# Side-chain changes in a minibinder against a CHC2-type zinc finger protein

The target is a zinc finger CHC2-type domain-containing protein from Thermodesulfobacteriota.

Target sequence: MKKFPSNELFELRNAIPVEILIQNILRVPCKTSEGVFRFLCPVCNEFQTGINPNVNLVRCFRCERNFNAIDLVMENQGCGFKESVVFLKQLLGNMQ

Starting binder sequence: QRRLLDRISNILKRNFFAAKTSEERKYWSKAIKDLYENFGPYLSEDQRDYSEYAIEKLQDFVEYYEKQEKKAAKKKQ

Backbone model:
């Protein structure tokens, strides 16, 4: 049995749309420009960002990096991987 | 050392996401896996758990893009 089962990690990074996580949960500065959701990149602090809802990822075009929900929690909270998993588990448990 | 590992892994991930073929993506995902394995003795338990997740995630992206390439090839037939 894996410490972090693959299907559990998949659920944690996909159950919450990253737009909702960023804007409503993590409270990252956001704006909408010409119908495009932009958020402040947690690494470089630039708004050159976007969302790919097909795979529930965000991208910073300045950093040339993609972030999923686990990555976003780690960067936003300054926490490690285990702590981000716990955060998302608690979030999803509270929503149910 | 965490900062150095992060810098190198991000460079390799940049190349992975810039890749245009499944063979290039496989090459870069292997390079990233090898990086984490070479740093293995120096990683904390949390960093090792993250690296296993990160490698698995990259393999999922390789499979996703292979499916997209197969769909495009079928349309041209």
């Amino acid at each position: 049995m894996k410490k972090f089962p693959s299907n559990e990690l998949f659920e944690l990074r996909n159950a919450i749309p990253v737009e909702i996580l960023i804007q409503n949960i993590l409270r990252v500065p956001c704006k909408t420009s010409e119908g495009v959701f932009r958020f402040l990149c947690p690494v470089c602090n630039e708004f050159q960002t976007g969302i790919n809802p097909n795979v529930n990822l965000v991208r910073c075009f300045r950093c040339e990096r993609n972030f999923n929900a686990i990555d976003l929690v780690m960067e936003n909270q300054g926490c490690g991987f285990k702590e981000s998993v716990v955060f998302l588990k608690q979030l999803l448990g509270n929503m149910q | 050392q965490r900062r150095l590992l992060d810098r190198i892994s991000n460079i390799l991930k940049r190349n992975f996401f810039a890749a245009k073929t499944s063979e290039e993506r496989k090459y870069w995902s292997k390079a990233i896996k090898d990086l984490y394995e070479n740093f293995g003795p120096y990683l904390s338990e949390d960093q090792r758990d993250y690296s296993e997740y990160a490698i698995e995630k990259l393999q999922d992206f390789v499979e996703y893009y292979e499916k997209q390439e197969k769909k495009a090839a079928k349309k041209k037939q």

All structures and binding effects described here are computed predictions, and none has been measured.

## 1. D49L

Changing binder residue D49 to leucine weakens predicted binding relative to the starting design. In the binder's third helix, D49 lies against target K3, F4 and F81 and forms a salt bridge with K3. Leucine cannot keep that charge pair, which may explain why the variant has no reliable placement on the target. The starting design remains the reference, meaning the best design so far, on which each variant is built.

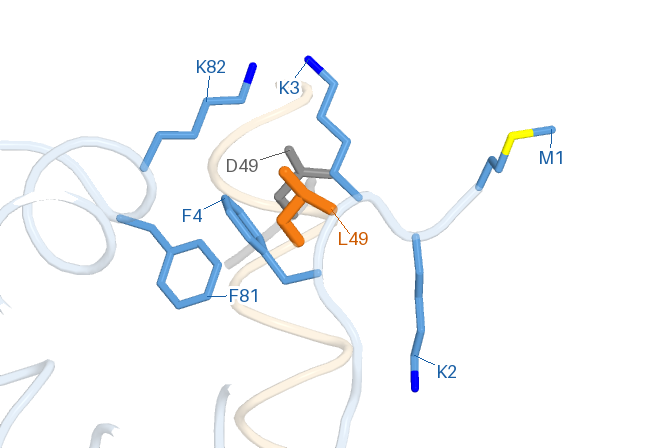
D49L near target K3, F4, F81 and K82, with the old side chain gray, the new one orange and target residues blue. Throughout, dashed lines are the polar contacts of just the one model drawn; only those that persist from model to model count as bonds in the text.

## 2. D49L and K57H

With D49L and K57H together, the modelled interaction gets stronger. L49 now rests against target M1, F81 and K82. Further along the third helix, K57 gives up its salt bridge with target D71, while H57 contacts target R13 and N68 and hydrogen-bonds to N68. Elsewhere, binder F17 gains contact with target L57, and binder E45 pairs with target K82.

Only K57H separates this variant from the first, so histidine helps when L49 is present, perhaps because a mostly neutral ring suits the neighborhood of R13 better than a positive lysine. K57H is not tested alone. Both changes enter the reference.

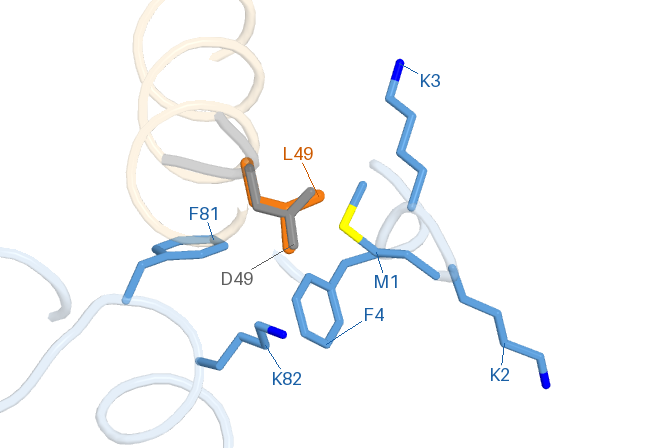
D49L in the double variant, with target M1, K3, F4, F81 and K82.

## 3. Y53D

Y53D has a large positive predicted effect. In the middle of the third helix, Y53 contacts target L9, R13, I70 and F81 and hydrogen-bonds to N68. The much smaller aspartate loses I70 and N68, keeps L9 and F81, and forms a salt bridge with R13. A complementary charge beside this arginine appears to be worth more than the ring's broader contact. D53 is carried forward.

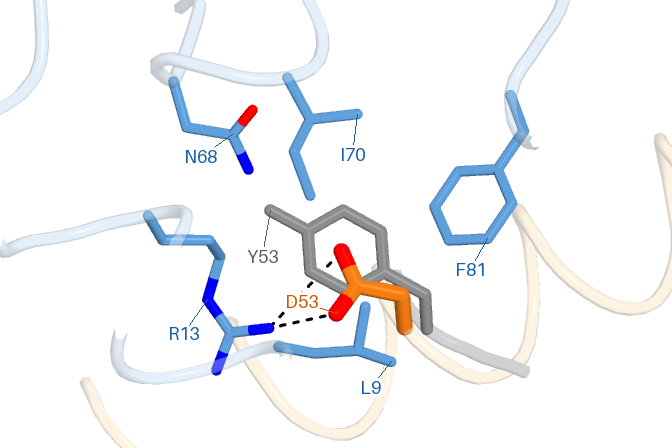
Y53D with target L9, R13, N68, I70 and F81.

## 4. D53E and D60N

Predicted binding is much weaker when D53E is combined with D60N. In the reference, both third-helix aspartates form salt bridges with target R13, and D60 also touches target F10. The variant cannot be positioned with confidence. Glutamate keeps the charge but reaches further, while asparagine keeps the size but removes the charge. Either could upset the pairing with R13, and their effects cannot be separated. Neither is kept.

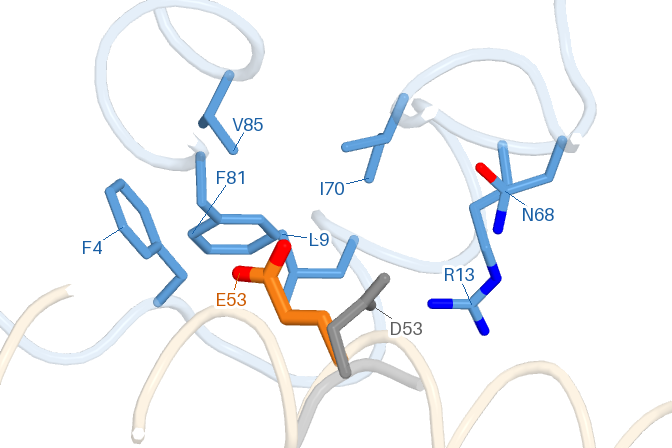
D53E near target L9, R13, N68 and F81, with the variant overlaid on the earlier design's pose.

## 5. E45F

The predicted effect of E45F is strongly negative. E45, early in the third helix, has no consistent target contact in the reference, and the variant yields no dependable complex, so the contacts do not explain the loss. In earlier designs E45 pairs with target K3 or K82, which suggests that a negative charge may be useful near these lysines. E45 stays.

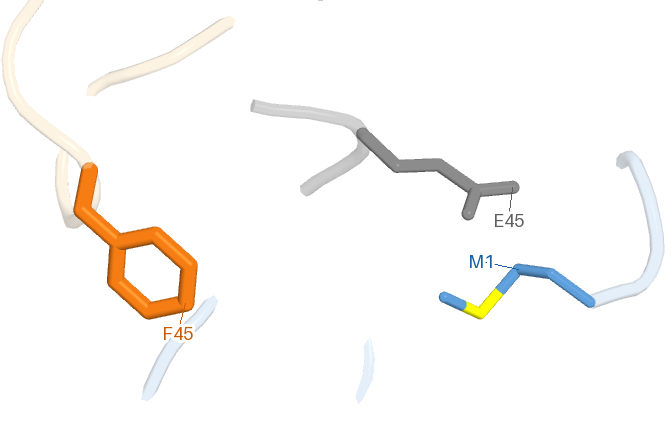
E45F near target M1, with the variant superimposed on the earlier design's pose.

## 6. Y50L

Y50L makes the modelled interaction much weaker. From the third helix, Y50 hydrogen-bonds to target D71 and lies against target M74 and F81, so its hydroxyl and its ring each have a suitable partner. Leucine is hydrophobic too, but it is shorter and cannot donate the hydrogen bond. These differences may be why no well-defined binding mode emerges. The reference keeps tyrosine.

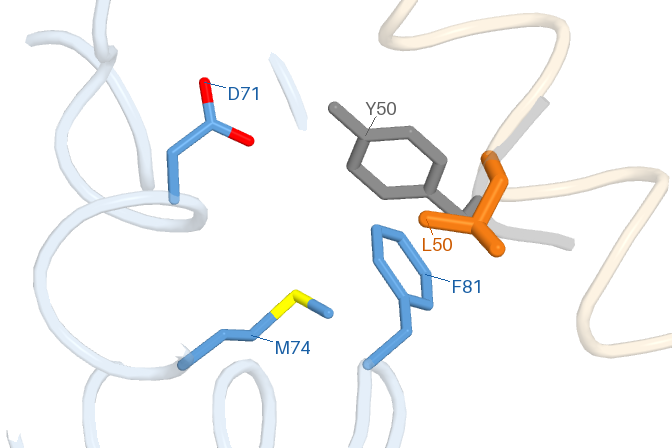
Y50L with target D71, M74 and F81.

## 7. D46Q

For D46Q, predicted binding is far weaker. D46, in the third helix, sits against target G80 and F81 and hydrogen-bonds to the backbone of F81 and K82, where a target helix begins. A short carboxylate is well suited to the exposed backbone NH groups at such a site. Glutamine is longer and neutral, probably spoiling that fit, and the variant's position on the target is uncertain. The change is dropped.

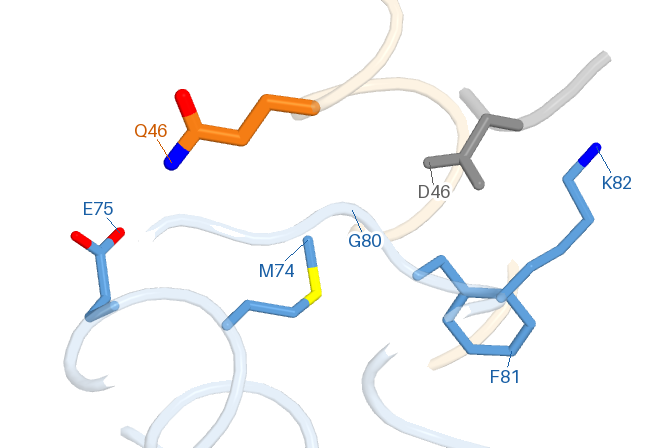
D46Q near target G80, F81 and K82, with the variant overlaid on the earlier design's pose.

## 8. Y50W

Tryptophan in place of binder Y50 has a large negative predicted effect. No reliable arrangement replaces the tyrosine's contacts with target D71, M74 and F81. Tryptophan is aromatic and can donate a hydrogen bond, but it is bulkier and holds its donor in a different place. Together with Y50L, this suggests that the site depends on tyrosine's particular shape and hydroxyl position. Y50 is retained.

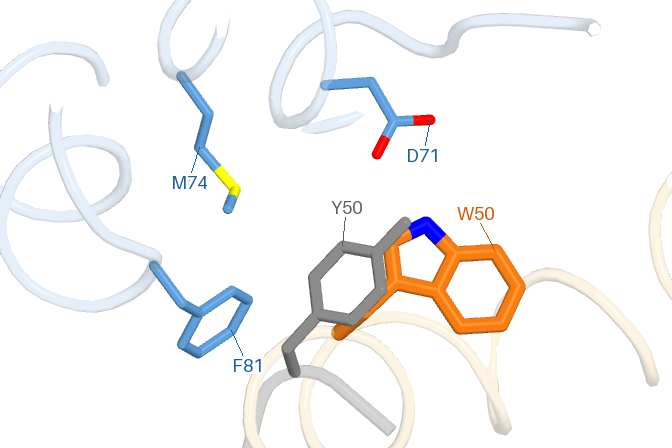
Y50W near target D71, M74 and F81, with the variant placed on the earlier design's pose.

## 9. L49E

The modelled interaction weakens sharply with L49E. In the reference, L49 lies against target F81 and K82, and the variant has no trustworthy binding geometry. Although target lysines are nearby, a carboxylate is probably a poor substitute for leucine beside the F81 ring in this design. L49 remains.

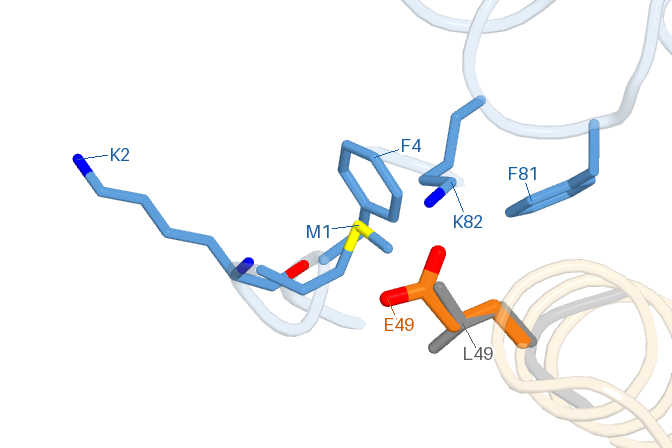
L49E near target F4, F81 and K82, with the variant overlaid on the earlier design's pose.

## 10. D46L

D46L leaves predicted binding much weaker. A leucine side chain cannot accept the hydrogen bonds that D46 receives from the backbone of target F81 and K82, and the complex is no longer modelled with confidence. As with glutamine, the likely cost is the loss of a compact, charged partner for that backbone. The reference is unchanged.

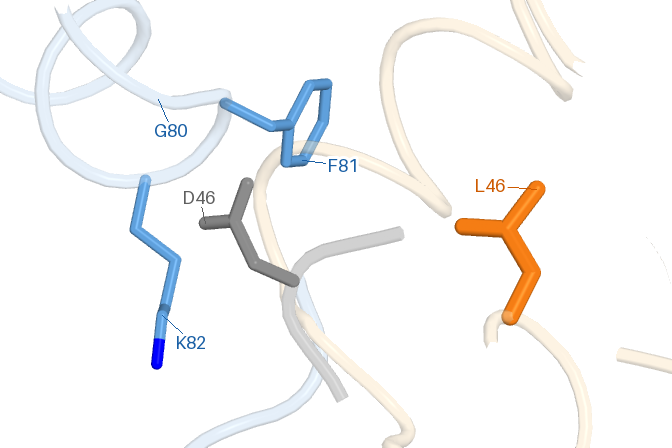
D46L near target G80, F81 and K82, with the variant superimposed on the earlier design's pose.

## 11. F17M

A large negative predicted effect follows from F17M. F17 projects from the binder's first helix onto target strand residues L57 and N66. Methionine preserves hydrophobic character but replaces a flat, rigid ring with a flexible chain, which may cover this surface less well. The variant finds no convincing placement, and F17 is kept.

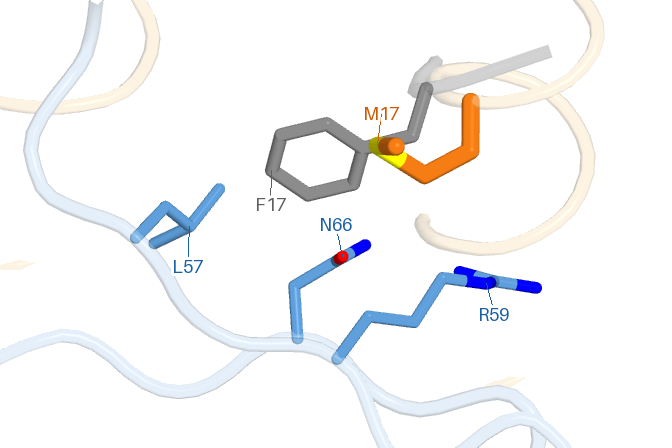
F17M near target L57, R59 and N66, with the variant placed on the earlier design's pose.

## 12. F17N and H57N

Pairing F17N with H57N makes the modelled interaction far weaker. The changes remove the ring that covers target L57 and N66 and the ring that meets target R13 and N68, leaving the binding mode unresolved. Asparagine can hydrogen-bond but offers less surface at both sites. The F17M result makes the loss of F17 a plausible cause, although the share of each change is unknown. Neither is carried forward.

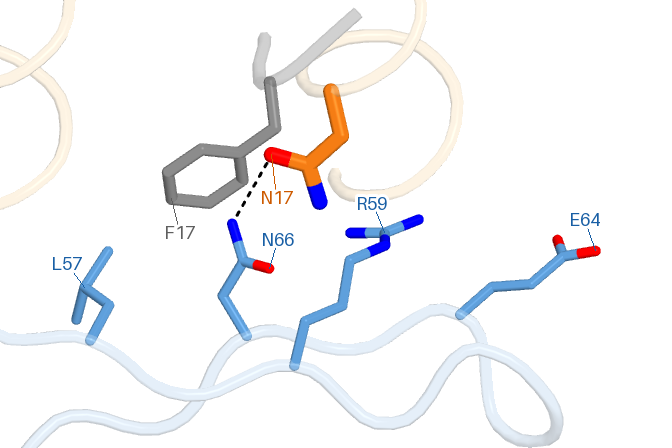
F17N with target L57, R59, E64 and N66.

## 13. L49D

Restoring the original aspartate with L49D makes predicted binding much weaker. The leucine's contacts with target F81 and K82 give way to an uncertain complex. Leucine is thus unfavorable in the starting design but preferred to both acidic residues once D53 and H57 are present. One possibility is that those changes shift how the helix sits, making nonpolar contact here more valuable than a salt bridge with target K3. L49 stays in the reference.

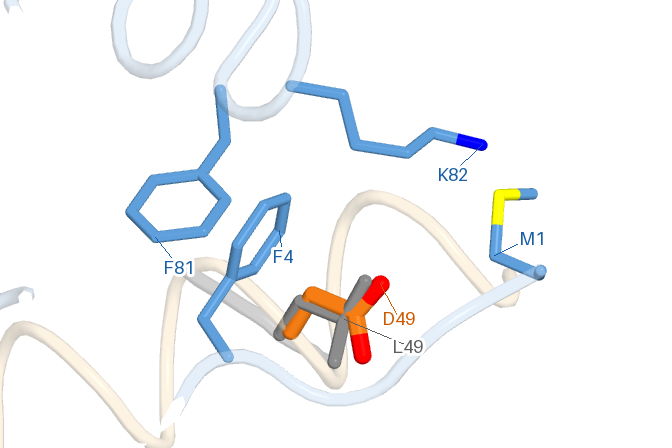
L49D near target M1, F4, F81 and K82, with the variant overlaid on the earlier design's pose.

## 14. F61R

For F61R, the predicted effect is large and negative. F61, further along the third helix, rests on target V55 and L57. Arginine brings a positive charge to this hydrophobic patch and removes the ring that covers it, a likely reason that the variant cannot be placed reliably. F61 is retained.

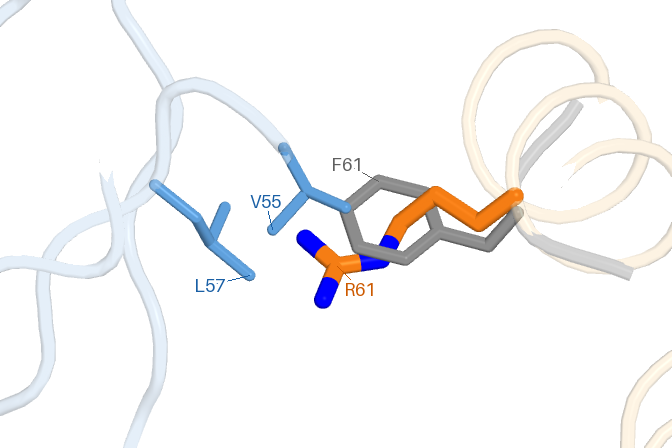
F61R near target V55 and L57, with the variant superimposed on the earlier design's pose.

## 15. D46E

D46E greatly weakens the modelled interaction. Glutamate retains the charge with which D46 meets the backbone of target F81 and K82, yet it gives no dependable complex. Charge alone therefore seems insufficient. Across glutamine, leucine and glutamate, the results suggest that the site needs a carboxylate at aspartate's short reach. D46 is kept.

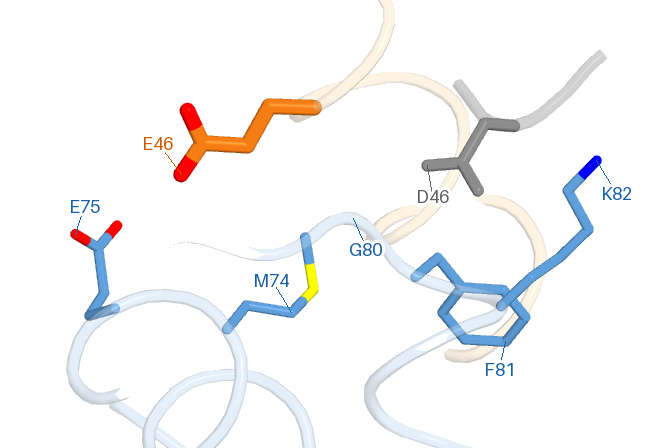
D46E near target G80, F81 and K82, with the variant placed on the earlier design's pose.

## 16. N38E

With N38E, predicted binding is stronger. This position is in the binder's second helix, and neither residue makes a consistent contact with the target. New contacts appear elsewhere: binder Y64 touches target N54, and binder Y65 hydrogen-bonds to target N52. Glutamate might stabilize the helix or alter the overall electrostatics, but local contacts do not explain the gain. E38 enters the reference.

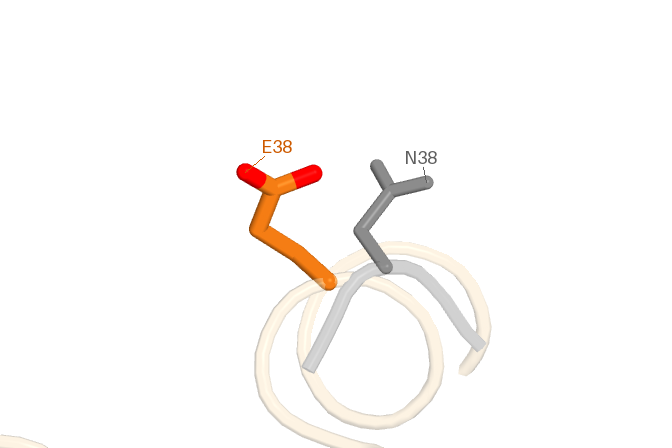
N38E, with no target residue close enough to be drawn.

## The best design

Variant 16 is the best overall and carries N38E, D49L, Y53D and K57H. Its predicted binding is much stronger than that of the starting design, and its interface is modelled with confidence.

Final binder sequence: QRRLLDRISNILKRNFFAAKTSEERKYWSKAIKDLYEEFGPYLSEDQRLYSEDAIEHLQDFVEYYEKQEKKAAKKKQ

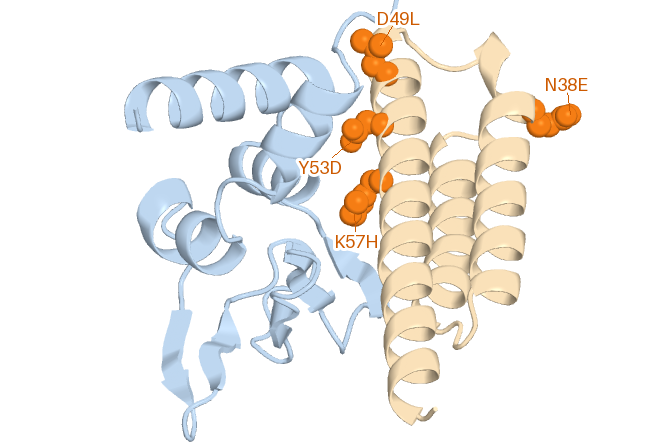
The whole final complex, with the target pale blue, the binder pale orange and side chains that differ from the start as orange spheres.

## What the predictions favor against this target

The binder's third helix carries most of the interface. Around target F81, the predictions favor aspartate at binder position 46 for the exposed backbone, leucine at 49 for nonpolar contact, and tyrosine at 50 to cover target M74 and reach D71. Around target R13, they favor aspartate at 53, accompanied by D60 and H57, although the changes at 57 and 60 are tested only in combinations. The preference for L49 appears only alongside other changes.

On the target's strands, the predictions favor aromatic rings: binder F17 over target L57 and N66, and binder F61 over target V55 and L57. Binder Y64 and Y65 extend this contact, and binder R14 and E56 form salt bridges with target E64 and K2, but these four positions are untested. Glutamate is preferred at 45, which pairs with target K82 in the final design, and at 38, away from the interface.

The predictions argue against longer or neutral residues at 46, leucine or tryptophan at 50, replacing the ring at 17, a positive charge at 61, and an acid at 49 once D53 and H57 are in place. Even conservative changes such as D46E and Y50W are disfavored, suggesting that this target needs the right reach and shape as well as the right chemistry.